# Swapping side chains on a nanobody against a YbaB/EbfC protein

The starting design was a nanobody that sat with CDR1 and CDR2 against the strands and an adjoining loop of its target, a YbaB/EbfC family DNA-binding protein from Actinomadura logoneensis. All structures and outcomes here were computed by a predictive model, and real binding may differ.

Target: MGMGDLDEAANRMSIIEDQVTEYTNRLDSAFALVSSSFFVGEIGDGLGTVVINGAGDLVEVNFAPERVCETRAQELSEKLMAALASARAEKFERLRGDLKRAAREIIF

Starting nanobody: EVQLVESGGGVVQPGGSLRLSCVASRIISSINIMAWYRQTPGNQRDWLATILNSGLTNYADSVKGRFTVSRDNAKNTVYLQMNSLRPEDTALYYCRDETHNYWGQGTLVTVSS

Computed backbone of the complex, before any changes:
Amino acid sequence: MGMGDLDEAANRMSIIEDQVTEYTNRLDSAFALVSSSFFVGEIGDGLGTVVINGAGDLVEVNFAPERVCETRAQELSEKLMAALASARAEKFERLRGDLKRAAREIIF
Amino acid sequence: EVQLVESGGGVVQPGGSLRLSCVASRIISSINIMAWYRQTPGNQRDWLATILNSGLTNYADSVKGRFTVSRDNAKNTVYLQMNSLRPEDTALYYCRDETHNYWGQGTLVTVSS
């Protein structure tokens, strides 16, 4: 194996490193986009909405005051938990889609 | 369906300020998440700021401390106050209804001496 073969192998490895860097940057961008996003869940029967951030924290609850006053506490609790689950599901689906797109694009 | 109309763009010198407005065709209190983006030629739209119905905000690092998003639900309007403008802030600025995924048409901001 001559020195020219080692130089060509080093050049190929550098190209591979650049390709991996670009792929990593695309994945980081997908995570950053979801991390800076908010996701809405509907509280059933028009009771309102919940909002979570990219970390999954509940950051906002919006109630329709008239409807909430007419709703039993147990029913409201169940619908609120379902709305939160829905927002979390939307977050996971958006992340999954973004990561799939980043992985499928021709980076190399 | 929501229609969004941005306005307030223009030409300003570096260090200057502008206030952008985004008027929504629907009662904005039903639009839980509103955001501002910008786009330079040949590039994808960059997220800048988000504001929730509660007034909670989040900003991209590139504009934090210089840009402030606010909303006036009585006027169905979201604002972007831009201070300490730099030439690299030159772009087409869009508001977006993140709740329903609708975009405005954009308003042009040019920062040049």

Numbering runs sequentially along each chain, not by an antibody scheme. The binder's Ile33, Thr50, Leu52 and Asn58 gathered around target Phe38 in the loop, with Leu52 also reaching target Val51 and Glu60 on the strands. Nearby, binder Asn32 hydrogen-bonded to target Thr49 and Asn62, and framework Trp47 rested on target Ser36.

## Step 1: I33L, T50I and N58R

These swaps gave a predicted loss. All three original residues had touched target Phe38, and the variant could not be placed reliably. Reshaping so much of the ring's surroundings may have spoiled the fit.

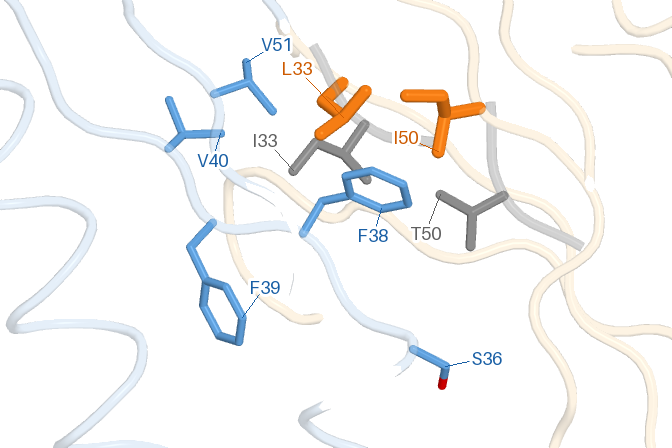
I33L and T50I near target Phe38 and Val40, with old side chains gray, new ones orange and target residues blue. The close-ups each come from a single predicted structure, whose polar contacts are dashed; the text counts only contacts that most of the models share.

## Step 2: L52F and N53D

The calculation disfavored this pair and found no convincing binding mode. Phenylalanine may have been too bulky for binder Leu52's place between target Phe38 and Val51, while Asp53 brought a negative charge toward target Glu60.

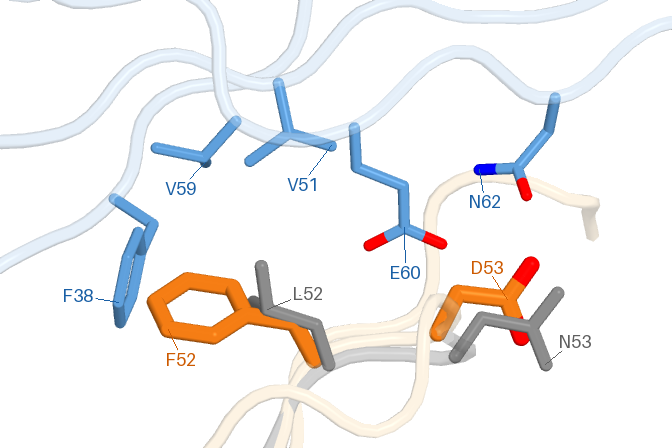
L52F and N53D, laid onto the earlier pose, beside target Phe38, Val51 and Glu60.

## Step 3: N32M, I33Y and S54F

Predicted affinity was lower than for the starting design, and the nanobody's position became uncertain. Methionine could not reproduce binder Asn32's hydrogen bonds, and tyrosine perhaps crowded target Phe38 and Val40, where binder Ile33 had rested.

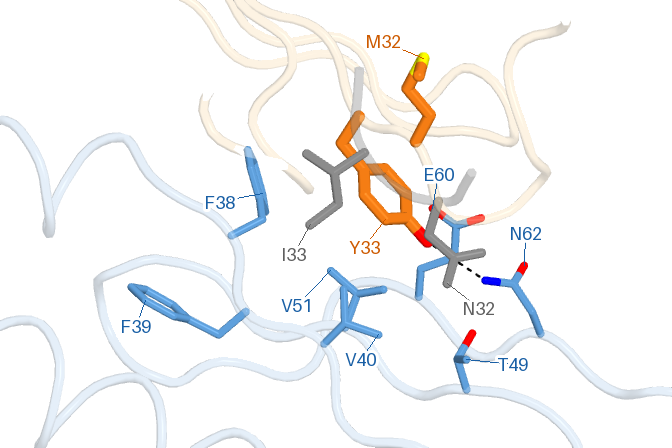
I33Y and N32M near target Phe38, Val40, Thr49 and Asn62.

## Step 4: N32A, I33T and S54T

By the model, this variant was less likely to bind. No dependable complex emerged, but alanine removed the binder's amide facing target Thr49 and Asn62, and Thr33 offered less hydrophobic surface to target Phe38. Either could have mattered.

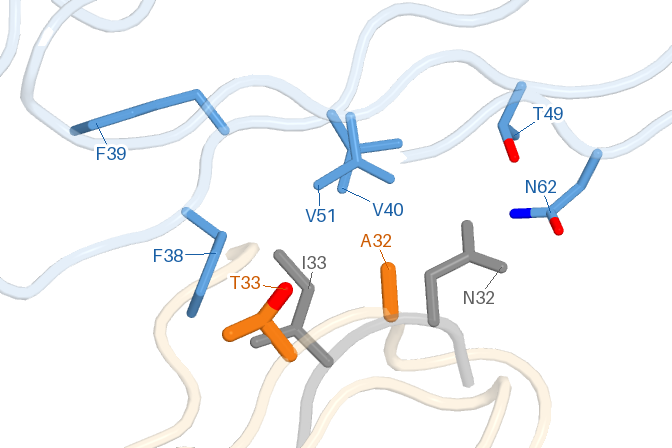
I33T and N32A with target Phe38, Val40, Thr49 and Asn62.

## Step 5: I28T, N32K and N53R

The result was a predicted loss, so the starting design stayed. Binder Ile28 had made no lasting contact and Asn53 only a glancing one, which made the loss of Asn32's hydrogen bonds a plausible cause. There was no trustworthy pose to check this against.

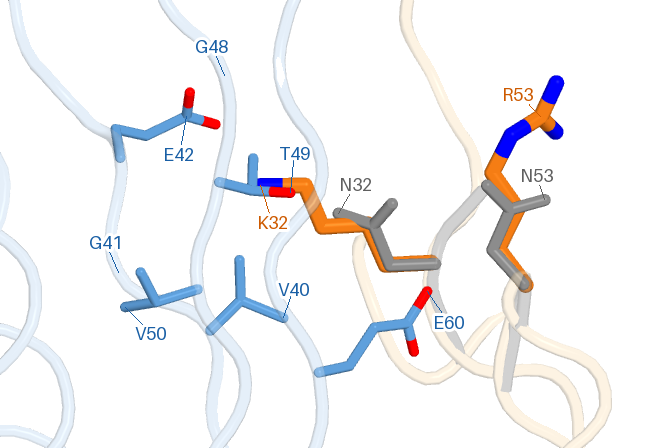
N32K and N53R, superimposed on the earlier pose, near target Glu42, Thr49 and Glu60.

## Step 6: I28T, N53Y and S54F

This combination brought a predicted gain and became the best design so far. Where binder Asn53 had only grazed the surface, Tyr53 made a backbone hydrogen bond to target Glu60 and lay against Asn62. Binder Phe54 kept the serine's contacts with target Glu60 and also covered Asn62, while binder Thr28 stayed out of the interface. The added aromatic packing probably helped, though no swap was tested alone.

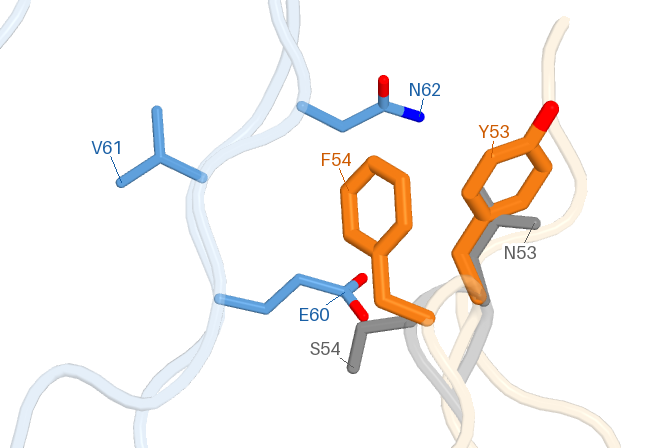
S54F and N53Y beside target Glu60, Val61 and Asn62.

## Step 7: L56R and E98D

Against the step 6 design, predicted affinity was lower. Binder Leu56 had touched target Phe38 and Val59, whereas arginine reached only Val59. Neither acid at binder position 98 held a contact, so thinner cover on target Phe38 seemed the likelier explanation.

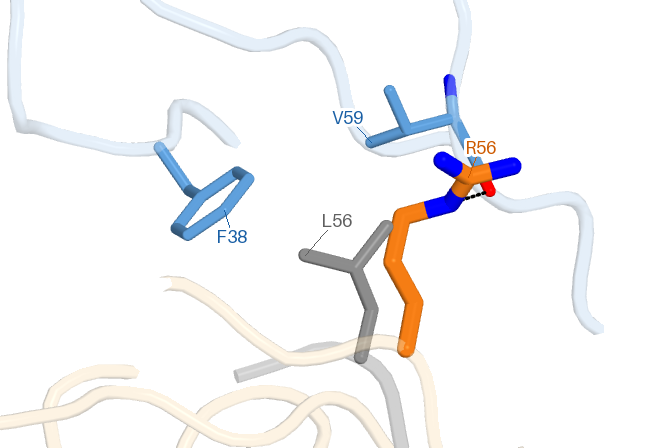
L56R with target Phe38 and Val59.

## Step 8: S30D, N32S and F54Y

A large predicted loss followed, with no settled placement. Serine may have been too short to keep binder Asn32's hydrogen bond to target Thr49. The other swaps added a charge and a hydroxyl near target Asn62, and their effects could not be separated.

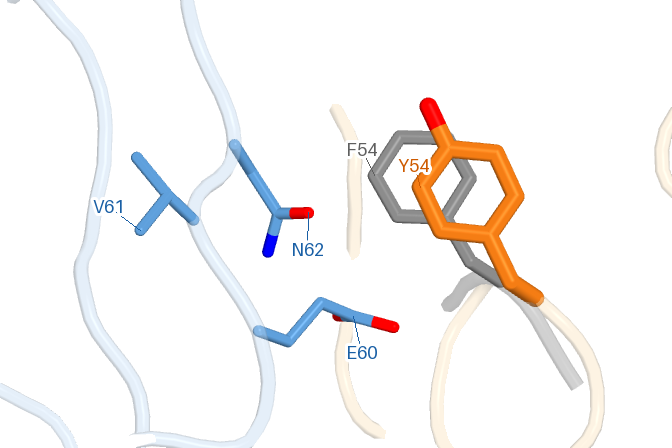
F54Y next to target Glu60, Val61 and Asn62.

## Step 9: S30Q and L52H

The model made this variant much less likely to bind and could not dock it convincingly. Binder Ser30 had merely brushed target Asn62, so suspicion fell on putting a polar histidine against target Phe38 and Val51 in place of leucine.

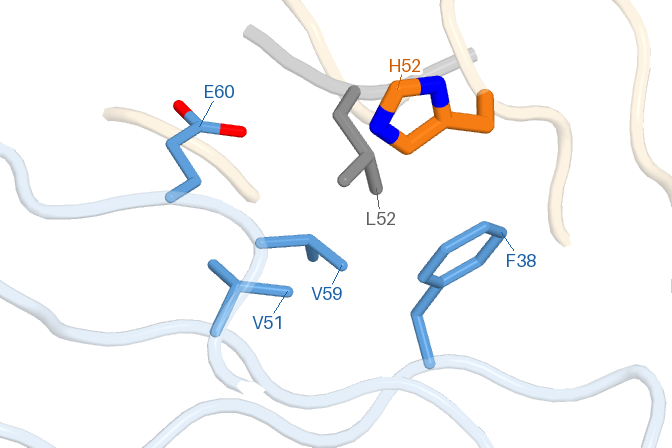
L52H among target Phe38, Val51, Val59 and Glu60.

## Step 10: S30D and L52R

This pair was strongly disfavored by the calculation, and its pose was again unresolved. Burying a charge is costly, so arginine probably suited binder Leu52's hydrophobic niche poorly, although Asp30 may have contributed.

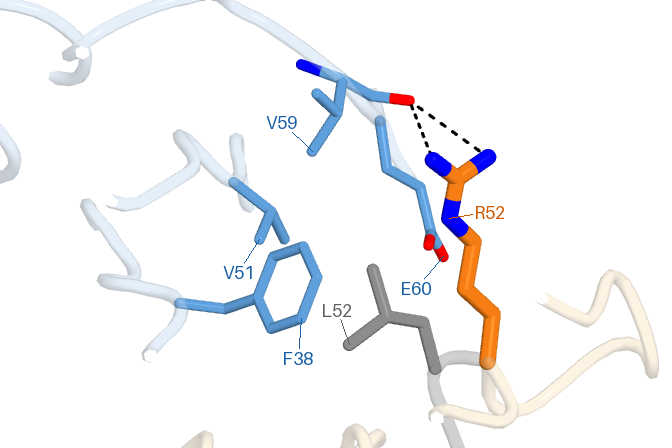
L52R among target Phe38, Val51, Val59 and Glu60.

## Step 11: N58F, E98D and H100R

Predicted affinity was higher, and all three swaps were carried forward. Binder Asn58 had touched target Phe38 and hydrogen-bonded to the backbone of Ser36. Phenylalanine gave up that bond but spanned target Phe38 and Val59, a natural setting for a ring. Unlike the idle glutamate, binder Asp98 formed a salt bridge and a backbone hydrogen bond with target Arg94, bonded to the backbone of Phe38 and leaned on Ser37. Binder position 100 remained unengaged.

The whole nanobody also shifted. Its framework Tyr37 met target Leu33 and Ser36, while its Tyr53 and Phe54 lost their backbone bonds to target Glu60 and Tyr53 left target Asn62. Since E98D had made no steady contact in step 7, its new role apparently depended on the accompanying swaps or the shift.

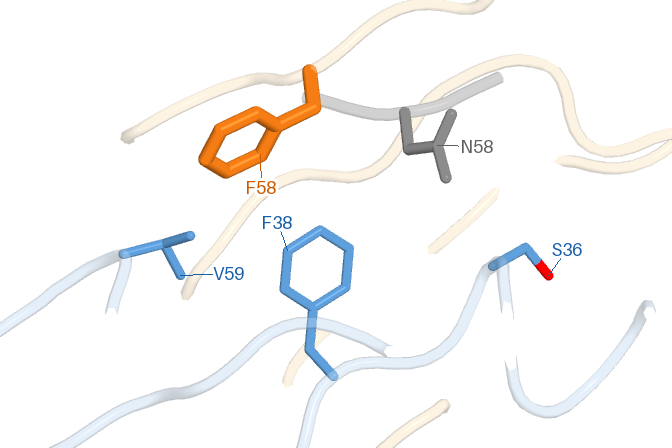
N58F with target Ser36, Phe38 and Val59.

## Step 12: D98E and T99H

Relative to the step 11 design, the predicted loss was large, and no reliable pose remained. Glutamate kept the charge, but its extra methylene may have misaligned binder Asp98's bonds to target Phe38 and Arg94. Histidine also added bulk where binder Thr99 had skimmed that arginine.

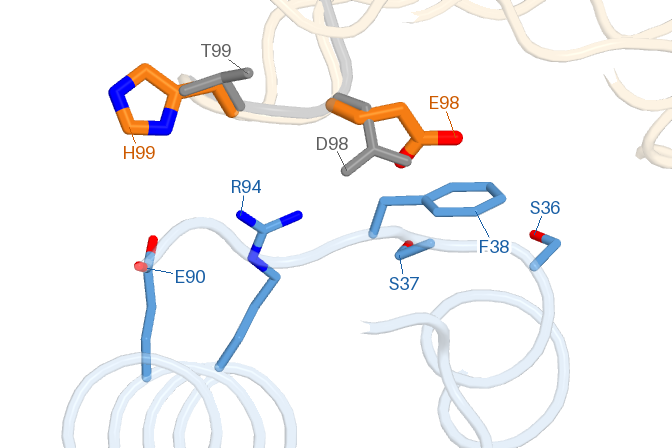
D98E and T99H, laid onto the earlier pose, near target Ser37, Phe38 and Arg94.

## Step 13: L52N, R96I and T99Q

Predicted affinity fell steeply, leaving the complex ill defined. Asparagine replaced the binder's hydrophobic Leu52, and isoleucine could not supply the hydrogen bond to target Ser37 made by binder Arg96, which had also rested on target Leu33. Both were plausible costs, while the part played by T99Q was unclear.

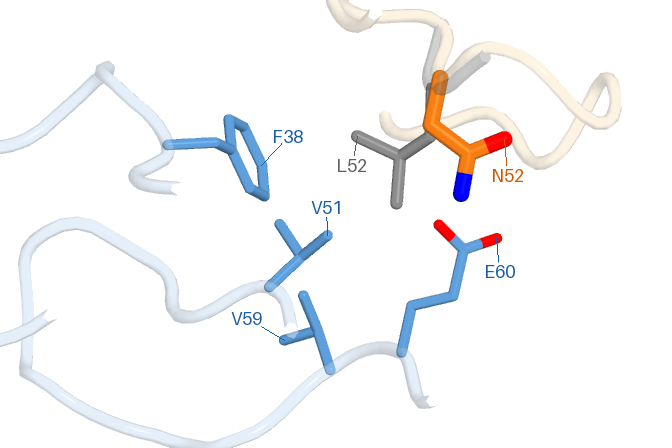
L52N, superimposed on the earlier pose, with target Phe38, Val51 and Glu60.

## Step 14: F54H and D98T

The calculation disfavored these swaps. Histidine lay on target Asn62 as phenylalanine had, but of the aspartate's contacts, threonine kept only the backbone bond to target Arg94. Binder Arg96 also came off target Leu33. Losing the carboxylate, and with it the salt bridge, was the most likely cause.

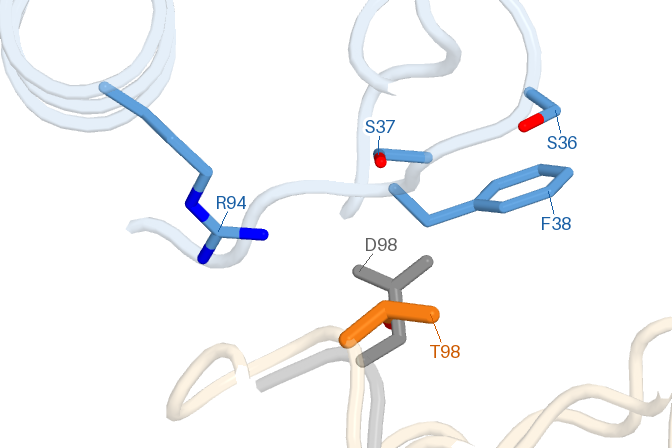
D98T beside target Ser37, Phe38 and Arg94.

## Step 15: L56R and N101D

This variant was more likely to bind, by the model, and became the best design so far. Binder Leu56 had by now only light contact with target Val59 and Glu60, and arginine added a hydrogen bond to the Val59 backbone. Unlike in step 7, there was no packing on target Phe38 to sacrifice, which may explain the difference. Binder Asp101 replaced an unengaged asparagine and sat near the target's own Asp98, a like-charge pairing that did not account for the predicted gain.

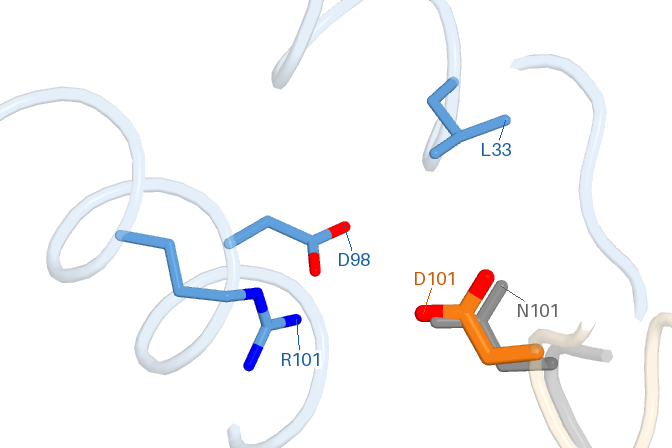
N101D near target Leu33, Asp98 and Arg101.

## Step 16: Y53R and F54S

Predicted affinity was about unchanged, and the swaps were not kept. Neither residue at binder position 53 held on to the target. Binder Ser54 traded the ring's packing on target Asn62 for a hydrogen bond to Glu60, apparently an even exchange.

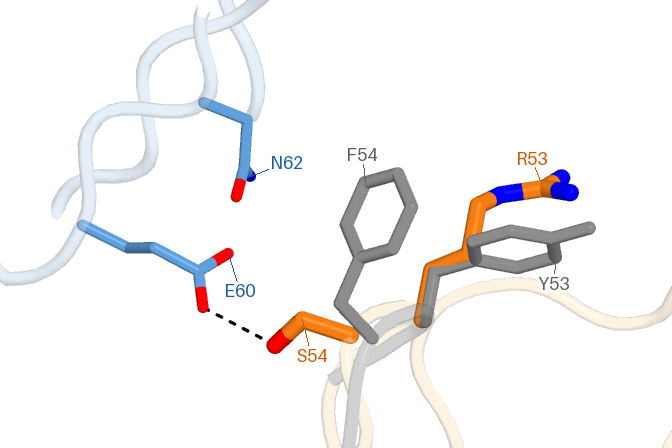
F54S and Y53R with target Glu60 and Asn62.

## Step 17: N32G and F54S

The calculation had no clear preference, so the step 15 design stayed. Binder Ser54 made the same trade as before. Binder Asn32 no longer had a steady partner, nor did glycine find one, which probably explained why this position now tolerated change.

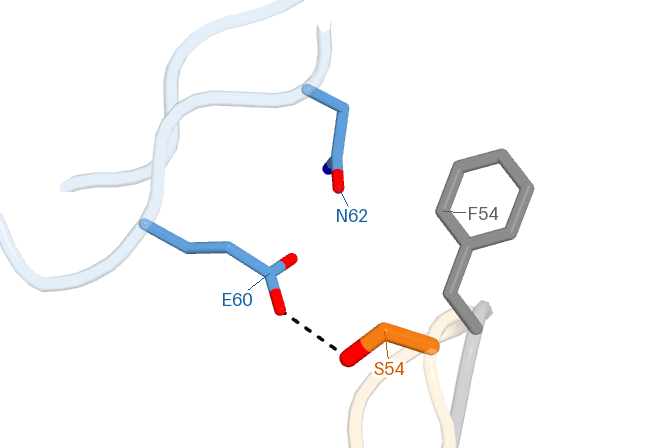
F54S beside target Glu60 and Asn62.

## The resulting design

The best design overall came from step 15. It carried I28T, N53Y, S54F, L56R, N58F, E98D, H100R and N101D, with a confidently modelled interface and a large predicted gain over the start.

Its sequence: EVQLVESGGGVVQPGGSLRLSCVASRITSSINIMAWYRQTPGNQRDWLATILYFGRTFYADSVKGRFTVSRDNAKNTVYLQMNSLRPEDTALYYCRDDTRDYWGQGTLVTVSS

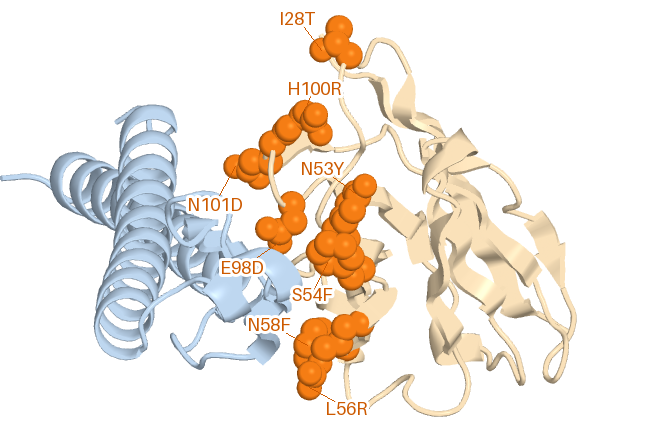
The whole final complex, with the target pale blue, the binder pale orange and side chains that differ from the start as orange spheres.

## What this target wants from a binder

The predictions favored a largely hydrophobic enclosure for target Phe38, built from binder Ile33, Thr50, Leu52 and Phe58. Beside it they favored a short acid at binder position 98, bridging target Arg94 and the loop backbone. In the shifted pose, binder Arg56 bonded to the backbone of target Val59 and binder Arg96 to target Ser37, while framework Tyr37, Gln44, Trp47 and Trp103 lined the target helix at Ser29, Leu33 and Ser36.

In that pose, binder positions 32, 53 and 54 appeared more forgiving. The calculations argued against aromatic, polar or charged replacements for binder Leu52, and against lengthening or neutralizing its Asp98, although each of those swaps was tried only alongside others.